The target is a sulfurtransferase TusA family protein from a Gammaproteobacteria bacterium, and the sequence used here may be only one domain of it. Proteins of this family are small sulfur carriers. The binder is a nanobody of 124 residues. Everything below, structures and outcomes alike, is a structure prediction model's view of the interface; none of it is a laboratory measurement.

Target sequence: MNPDKNTLDTIGLLCPIPLIRAQDFVRELAPGTKFLLLASDPGVYYDIPAWCRMHGHELVSVEETQSECVIQMWIQTANKA

Starting nanobody sequence: EVQLVESGGGLVQPGGSLRLSCAASGRIDEIIDMGWYRQAPGKGRELVAGINGGGGIIGYADSVKGRFTISRDNAKNTLYLQMNSLRPEDTAVYYCAFLILYRSGGTIRLEEYWGQGTLVTVSS

Co-folded model of the target and the binder:
Amino acid sequence: MNPDKNTLDTIGLLCPIPLIRAQDFVRELAPGTKFLLLASDPGVYYDIPAWCRMHGHELVSVEETQSECVIQMWIQTANKA
Amino acid sequence: EVQLVESGGGLVQPGGSLRLSCAASGRIDEIIDMGWYRQAPGKGRELVAGINGGGGIIGYADSVKGRFTISRDNAKNTLYLQMNSLRPEDTAVYYCAFLILYRSGGTIRLEEYWGQGTLVTVSS
Repeated sequence: MNPDKNTLDTIGLLCPIPLIRAQDFVRELAPGTKFLLLASDPGVYYDIPAWCRMHGHELVSVEETQSECVIQMWIQTANKA
Repeated sequence: EVQLVESGGGLVQPGGSLRLSCAASGRIDEIIDMGWYRQAPGKGRELVAGINGGGGIIGYADSVKGRFTISRDNAKNTLYLQMNSLRPEDTAVYYCAFLILYRSGGTIRLEEYWGQGTLVTVSS
């Protein structure tokens, strides 16, 4: 499995744009699919969990690199048929 | 270690009002968001309303828009749900949940806490 094909890069984009991109991205994914969101705007800590709650997605894990504000969020899409 | 206690549920007639409260205690670092959920008999749990740690409204379920209002008391770490114009289909156990971010030396941990639930019954 190639994780780069399920990676959405929003580094440099300001909120709410990372959320908008994630919404569009998941429309092309099968239910229950994991993808990686890369972001630099800390607003994603508020936007993404809320979006997951509203749509039944799971925020699997969150990491933040020490070199700069690069936020990595692993998200599993809802199991909607 | 974080404990959420819901209160304010009960029996009410259609068209009536109730106010739910959710008091949080324990070690509370950064609140990312808070929400009210409900589970009706024989159904799955659904989000009713959400609010972020800064006080911004995340959203409402379509079925409650214009009737329910989520709010918080920042000083008391207490979440509220004002429920007006209640209908029999609002009958459910209502739960609150907090999502809290803990930071330690460049490591982050998101923890989700749930209350025990409070029953709301709207008689037909």

Numbering is sequential along each chain, so the nanobody positions do not follow an antibody scheme. The starting design sits across a helical stretch of the target, Y45 to M54, and the strand residues from L59 to T65. Two acids of the binder, D33 in CDR1 and E112 in CDR3, form salt bridges with the target's R53, and the framework residue Y37 adds an H-bond to the same arginine. Around this charged center lie greasy contacts: binder I32 against Y45 and Y46, L47 against M54, I58 against A50 and M54, and L99 against P49. E30 H-bonds to Y46. At the strand side, CDR3 supplies R103, in a salt bridge with the target's E64, along with I108 against Y45 and L110 against V62.

The first variant combines three changes: G53->V in CDR2, and R103->T and I108->K in CDR3. In the starting design G53 makes no lasting contact with the target, R103 pairs with E64, and I108 rests against Y45. The combination, within the binding region of the binder, is predicted to favor binding to the target, and it becomes the running best. V53 and T103 make no lasting contact, so the salt bridge from position 103 is gone. K108 now lies against Y45, E64 and Q66, and its backbone H-bonds with the backbone of E64. A plausible reason is that lysine puts a positive charge near acidic E64, but the three changes arrive together and none can be credited alone.

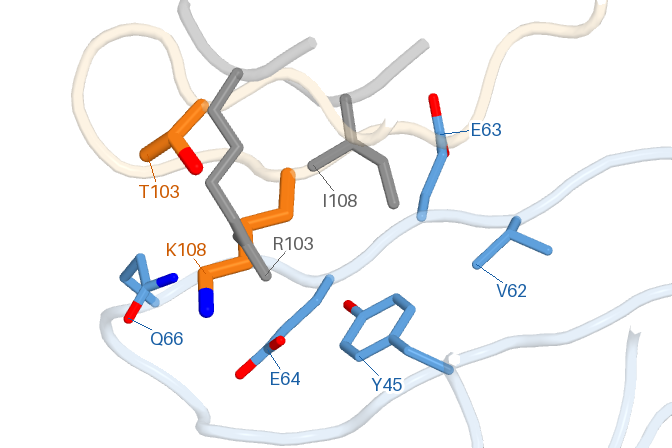
Close-up of I108->K and R103->T near the target's Y45, V62, E63, E64 and Q66, with old side chains gray, new ones orange and target residues blue. Each close-up shows one of several predicted models, with close polar atoms joined by dashes; the text goes by what most predictions agree on, which may be fewer bonds.

The next variant changes only K108->I, leaving V53 and T103 in place. The lysine it replaces touches Y45, E64 and Q66 and holds the backbone H-bond with E64. It is the K108->I variant whose binding to the target is assessed here, and that binding is predicted to be far weaker than that of the running best. The model finds no placement it trusts, so there are no new contacts to read. With R103 already gone, isoleucine probably leaves this acidic edge without a nearby positive partner. K108 stays.

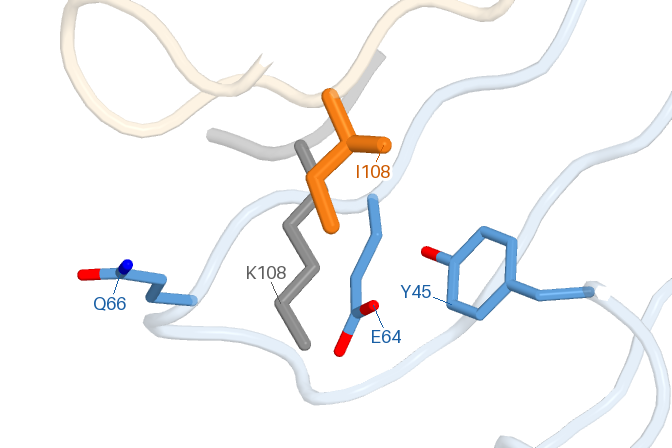
Close-up of K108->I near the target's Y45, E64 and Q66.

In CDR2, N52->R comes next. The asparagine has no lasting contact with the target. As a variant of the running best, N52->R is predicted to be a stronger binder of the target, and R52 is carried forward. The arginine side chain H-bonds to the backbone of the target's Y46. The likely reason is length: arginine is a longer polar side chain and can reach a partner that asparagine does not.

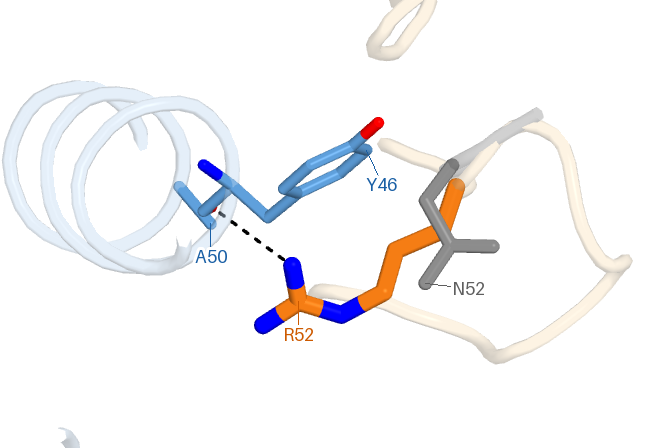
Close-up of N52->R near the target's Y46 and A50.

K108->I then appears again, this time with R52 in the background. Here K108 lies against Y45 and E64 and keeps its backbone H-bond with E64. Predicted affinity class for K108->I: compromised, by a large margin. Once more the model offers no reliable pose. The new arginine at 52 evidently does not make up for the loss at 108, which fits the inference that a charged side chain is wanted beside E64. K108 remains in the running best.

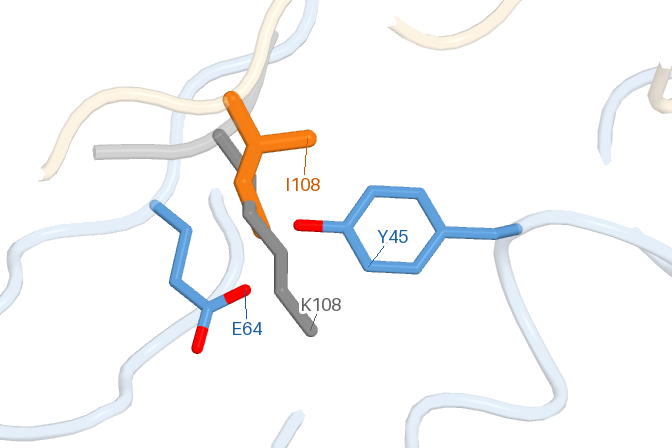
Close-up of K108->I, now alongside R52, near the target's Y45 and E64.

I100->L is a change inside CDR3 at a residue with no lasting target contact. Entry — I100->L, binder against the target: no change from the running best is predicted. Leucine makes no lasting contact either. The two side chains are alike in size and greasiness, which probably explains the indifference. The running best keeps I100.

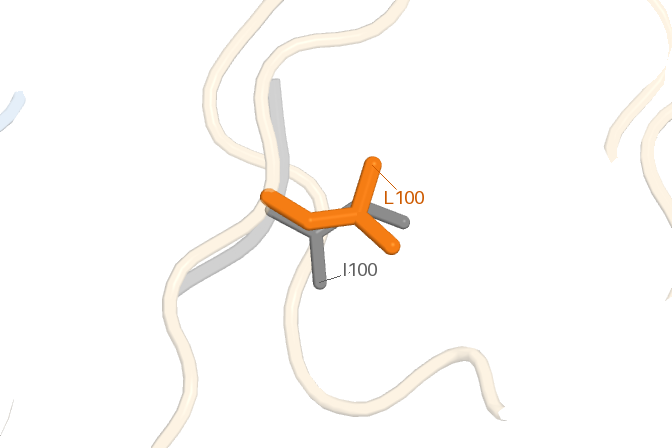
Close-up of I100->L, with no target residue near enough to be drawn.

R109->E reverses a charge in CDR3. The arginine makes only marginal contact with the target's V62. R109->E, within the binding region of the binder, is predicted to strongly disfavor binding to the target. E109 loses even that slight touch, while R52 comes to rest against Y46 without rescuing the variant. The target carries two acids, E63 and E64, in this strand, so a negative charge at 109 is likely unwelcome. R109 is kept.

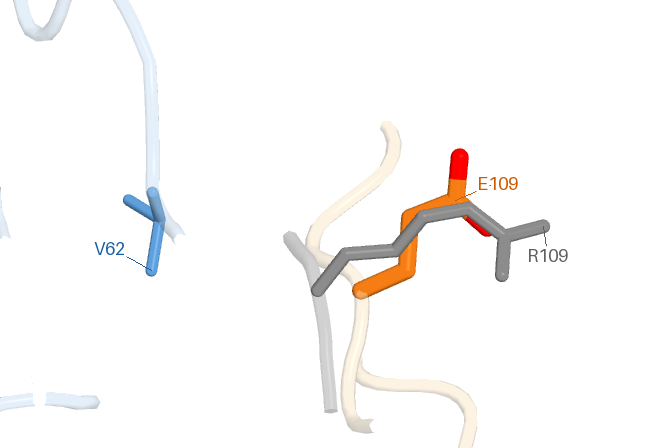
Close-up of R109->E near the target's V62.

Three changes come together in the next variant: I32->L in CDR1, I58->Y in CDR2 and L101->D in CDR3. In the running best, I32 lies against the target's Y46, I58 against A50 and M54, and L101 against Y45. It is the I32->L, I58->Y, L101->D variant whose binding to the target is assessed here, and that binding is predicted to be far weaker than that of the running best. No trustworthy pose emerges. An acid where leucine met an aromatic ring is a likely contributor, but the contributions of the three cannot be separated. All three original residues stay.

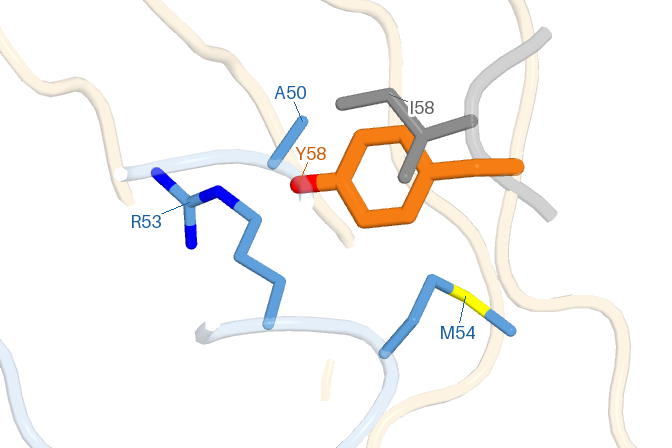
Close-up of I58->Y near the target's A50, R53 and M54, with the variant laid onto the earlier design's pose.

D33->S touches the charged center. D33 sits against the target's R53 and forms a salt bridge with it. As a variant of the running best, D33->S is predicted to be a much weaker binder of the target. The interface can no longer be placed with any assurance. Serine is polar but uncharged, so it cannot replace the salt bridge, and that is the probable cause. D33 is retained.

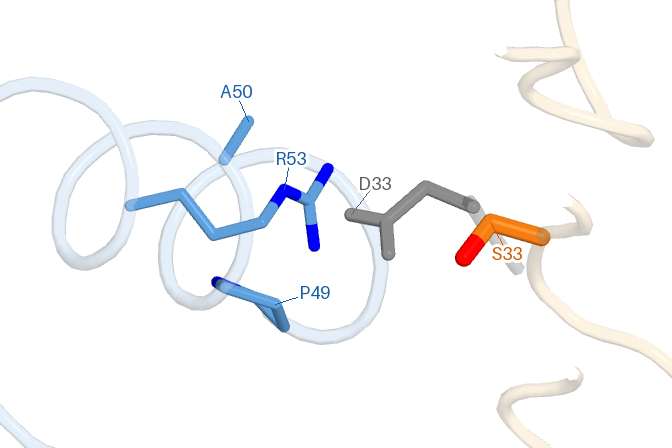
Close-up of D33->S near the target's P49, A50 and R53.

L110->N is a change in the part of CDR3 that runs beside the strand. The leucine nestles against the target's Y45 and V62. Predicted affinity class for L110->N: compromised, again by a wide margin. The pose is lost to the model's uncertainty. Asparagine sets a polar side chain beside greasy V62, which is a likely mismatch. L110 goes forward.

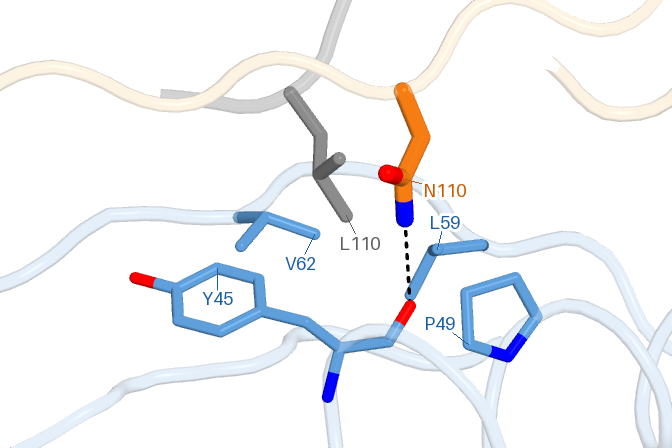
Close-up of L110->N near the target's Y45, P49, L59 and V62.

Position 109 returns with R109->N. As before, the arginine only grazes V62. Entry — R109->N, binder against the target: a regression from the running best is predicted, a plain one but not as severe as that of R109->E. The asparagine grazes V62 just as the arginine did, and the H-bond from R52 to the backbone of Y46 disappears. Neutral being bad and negative being worse suggests that positive charge at 109 suits the acidic strand. R109 stays.

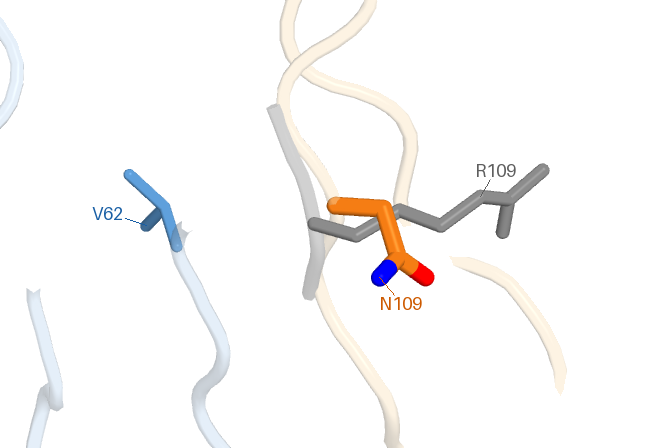
Close-up of R109->N near the target's V62.

G59->E affects the end of CDR2, where the glycine comes only just within reach of the target's M54. G59->E, within the binding region of the binder, is predicted to strongly disfavor binding to the target. No dependable pose results. A larger, charged side chain next to greasy M54 is the likely problem. G59 is kept.

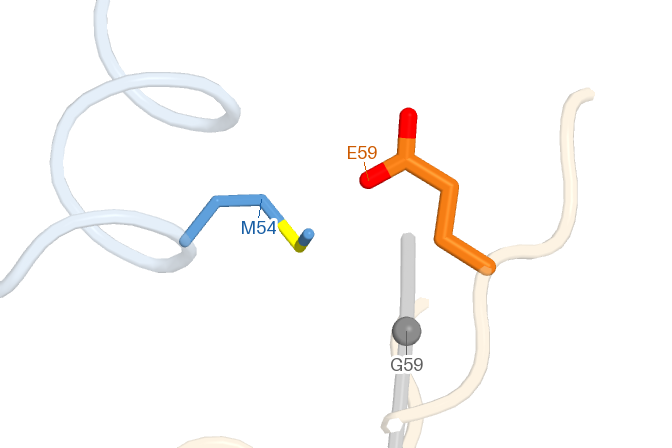
Close-up of G59->E near the target's M54.

K108->T brings another side chain to position 108, where the lysine lies against Y45 and E64 and its backbone H-bonds with E64. It is the K108->T variant whose binding to the target is assessed here, and that binding is predicted to be far weaker than that of the running best. This time the model does show contacts: T108 rests against Y45 and H-bonds to Q66, but everything it had with E64 is gone. Threonine is shorter and uncharged, so it probably cannot serve the acidic residue as lysine does. K108 stays.

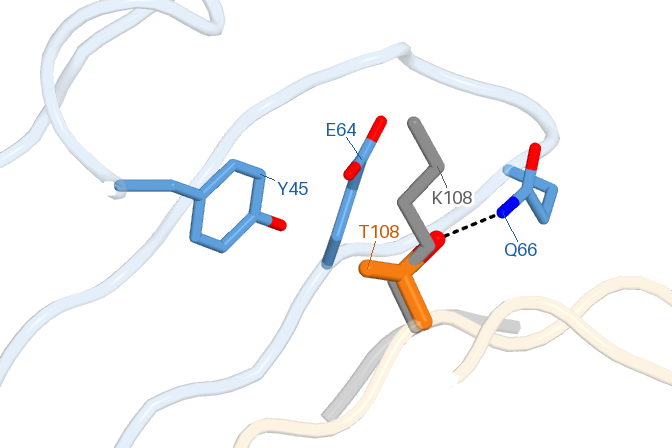
Close-up of K108->T near the target's Y45, E64 and Q66.

The following variant pairs D33->G in CDR1 with L101->H in CDR3. D33 holds its salt bridge with R53, and L101 lies against Y45. As a variant of the running best, D33->G with L101->H is predicted to be a much weaker binder of the target. The model cannot settle the complex. Glycine removes the charge facing R53, and D33->S alone has already fared just as badly, so that loss could suffice; what histidine adds or costs is unknown. Both original residues remain.

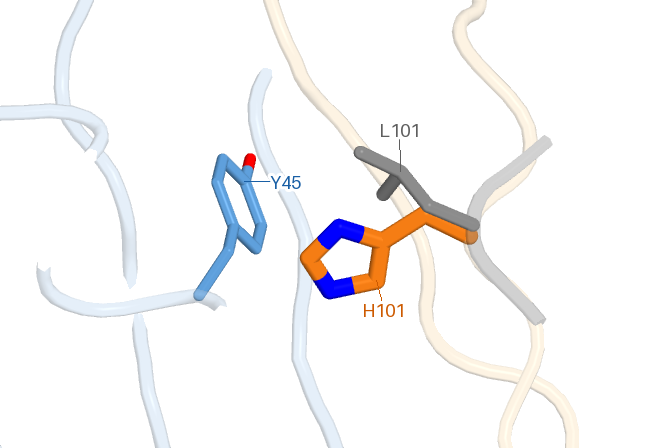
Close-up of L101->H near the target's Y45, with the variant laid onto the earlier design's pose.

L110->I swaps one greasy residue for another of the same size. The leucine touches Y45 and V62. Predicted affinity class for L110->I: compromised, plainly but less than for L110->N. The isoleucine still lies against V62, and its backbone H-bonds with that residue's backbone, yet the contact with Y45 is lost, as is the H-bond from R52 to the backbone of Y46. The different shape of the side chain may be responsible, since its greasiness is hardly altered. L110 is carried on.

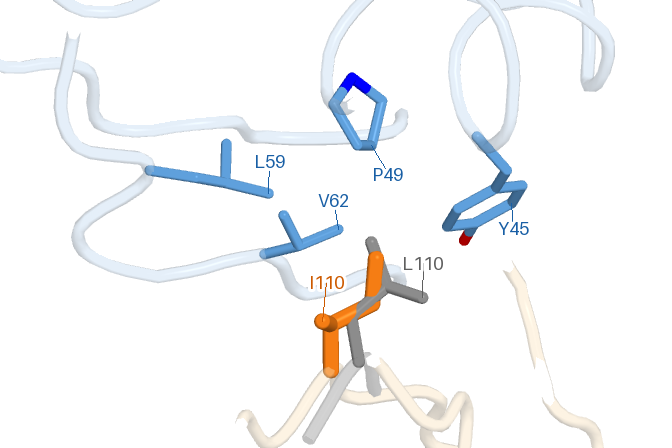
Close-up of L110->I near the target's Y45, P49, L59 and V62.

Two CDR2 changes arrive together, R52->K and G59->S. R52 H-bonds to the backbone of Y46, and G59 just grazes M54. Entry — R52->K with G59->S, binder against the target: a large regression from the running best is predicted. The pose is not resolved, so no contact explains the result. Lysine keeps the positive charge, which hints that charge alone may not be enough at 52, but the serine at 59 could equally be at fault. R52 and G59 both stay.

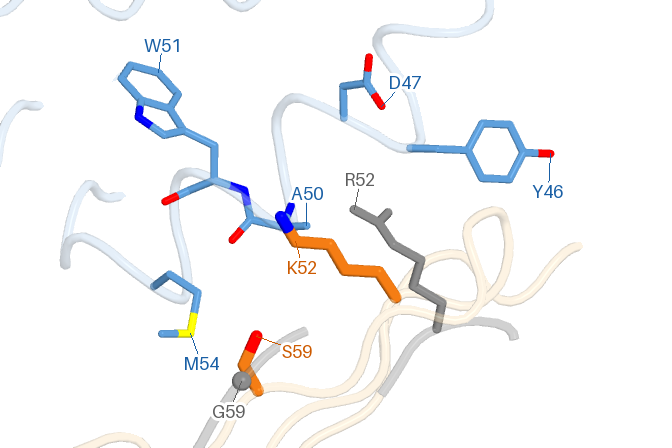
Close-up of R52->K and G59->S near the target's Y46, D47, A50, W51 and M54, with the variant laid onto the earlier design's pose.

V53->A alters the CDR2 residue that began as glycine. The valine has no lasting contact with the target. V53->A, within the binding region of the binder, is predicted to favor binding to the target, and A53 joins the running best. The alanine makes no lasting contact either, so the interface does not explain the gain. An indirect effect on the loop is possible, but nothing here shows it.

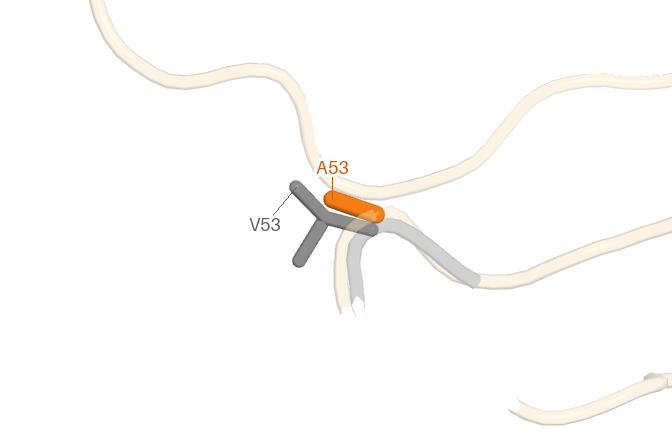
Close-up of V53->A, with no target residue near enough to be drawn.

The next variant carries G59->A in CDR2 with A97->E and K108->P in CDR3. G59 slightly touches M54, A97 slightly touches R53, and K108 lies against Y45 and E64 with its backbone H-bond to E64. It is the G59->A, A97->E, K108->P variant whose binding to the target is assessed here, and that binding is predicted to be far weaker than that of the running best. No pose can be relied on. Proline lacks lysine's charge, as do the isoleucine and threonine that failed alone at 108, so it is a likely contributor; the other two changes cannot be judged. None is adopted.

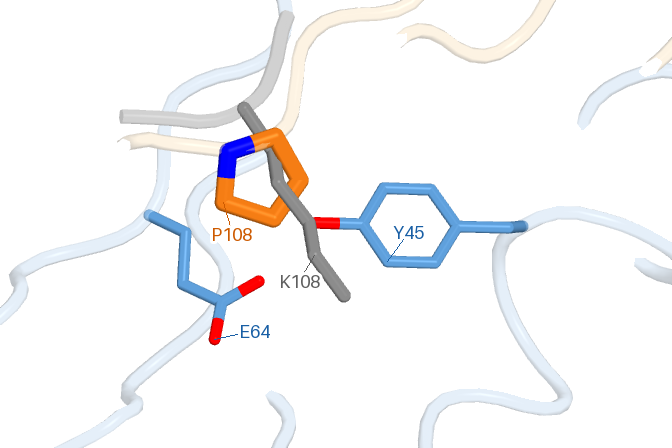
Close-up of K108->P near the target's Y45 and E64.

Y102->F and L110->G are both in CDR3. Y102 has no lasting contact with the target, while L110 lies against Y45 and V62. As a variant of the running best, Y102->F with L110->G is predicted to be a stronger binder of the target, and both changes are carried forward. F102 still makes no lasting contact. G110 gives up the side-chain contacts, but its backbone H-bonds with the backbone of V62. Glycine has no side chain to fit beside the strand, which may be why it escapes the trouble seen with asparagine and isoleucine. The share owed to phenylalanine is not known.

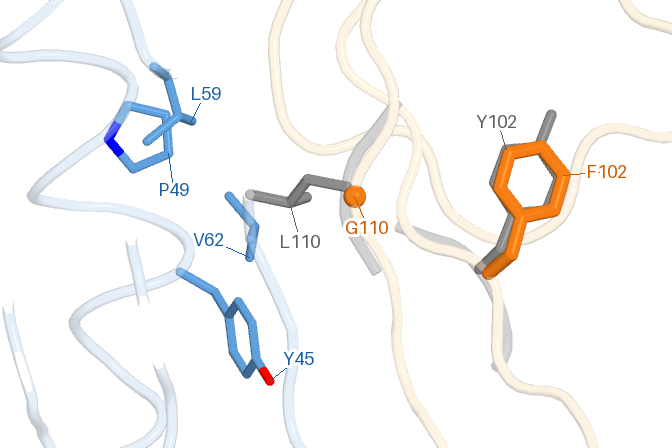
Close-up of L110->G and Y102->F near the target's Y45, P49, L59 and V62.

Another triple variant joins R52->L in CDR2 with K108->R and E112->R in CDR3. In the running best, R52 makes slight contact with Y46, D47 and A50, K108 keeps its backbone H-bond with E64, and E112 forms its salt bridge with R53. Predicted affinity class for R52->L, K108->R and E112->R: compromised, by a large margin. The binder shifts on the target. L52 lies against Y46, P49 and A50; R108 touches Y45, E64 and Q66, keeps the backbone H-bond and adds a salt bridge with E64. R112 turns to E58, with a salt bridge, and to the backbone of L59, with an H-bond. Elsewhere I32 moves from Y46 to P49, I57 meets A50, and R109 pairs with E63, while E30 loses its H-bond to Y46 and L47 its contact with R53. Many contacts are gained, yet the outcome is poor. A likely reason is that R112 now sets a positive charge close to R53, though the three changes are not separated. The running best is left as it was.

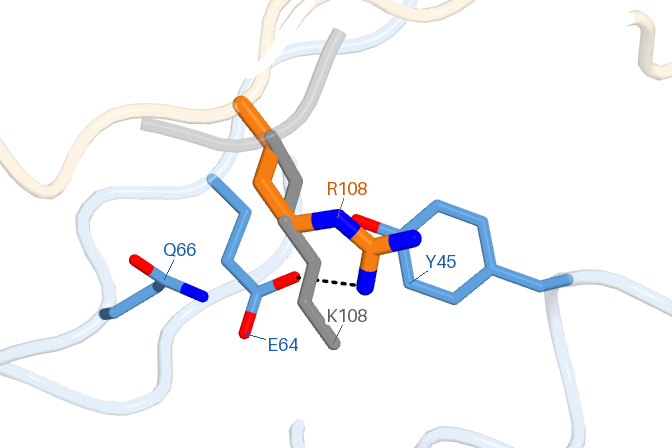
Close-up of K108->R near the target's Y45, E64 and Q66.

The overall best is therefore the variant that brought in F102 and G110. Against the starting design it carries N52->R, G53->A, Y102->F, R103->T, I108->K and L110->G, and it is predicted to bind far better than that start. The model is confident of its interface.

Final nanobody sequence: EVQLVESGGGLVQPGGSLRLSCAASGRIDEIIDMGWYRQAPGKGRELVAGIRAGGGIIGYADSVKGRFTISRDNAKNTLYLQMNSLRPEDTAVYYCAFLILFTSGGTKRGEEYWGQGTLVTVSS

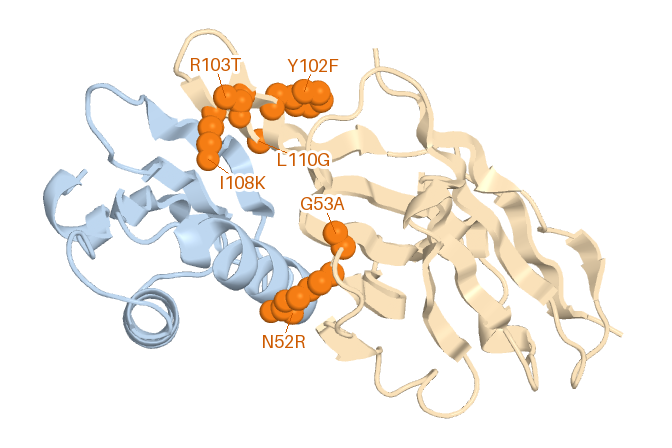
The whole final complex, with the target pale blue, the binder pale orange and the side chains that differ from the start shown as orange spheres.

What this target wants from a binder, as far as the predictions favor anything, is first an acidic partner for its R53. Binder D33 and E112 both supply one, and Y37 adds an H-bond. At 33, serine alone is predicted to be very costly, and glycine fares no better in a pair. At 112, arginine appears only within a failed triple, so the case for an acid there rests on the salt bridge and on simple charge logic.

The strand side, with E63 and E64, favors positive charge. At 108 the predictions favor lysine: isoleucine and threonine each do far worse alone, and proline fails in company. Arginine at 108 does form a salt bridge with E64, but it has been seen only beside two other changes, so it remains open. At 109 arginine is favored, with asparagine worse and glutamate worse still. The original salt bridge from R103 seems dispensable once K108 is present, though that swap was never isolated.

The helical side, around Y45, Y46, P49, A50 and M54, is met by greasy residues: I32, L47, I58, L99 and L101. The predictions favor leaving these alone, but the changes tried at 32, 58 and 101 came only in combinations, and 47 and 99 were never varied. R52 is favored over asparagine; lysine and leucine there are unproven, having failed only in company. G59 is best left small: glutamate alone is predicted to be very harmful, and serine and alanine appear only in failing groups.

At 110 a backbone H-bond with V62 seems to matter more than side-chain bulk. Glycine did well, though together with F102, while asparagine and isoleucine alone did not. Away from direct contact, alanine is favored over valine at 53 for reasons the interface does not reveal, and 100 accepts isoleucine or leucine alike. Above all, the predictions advise against placing positive charge near R53, negative charge near E63 and E64, or judging a design by its number of contacts.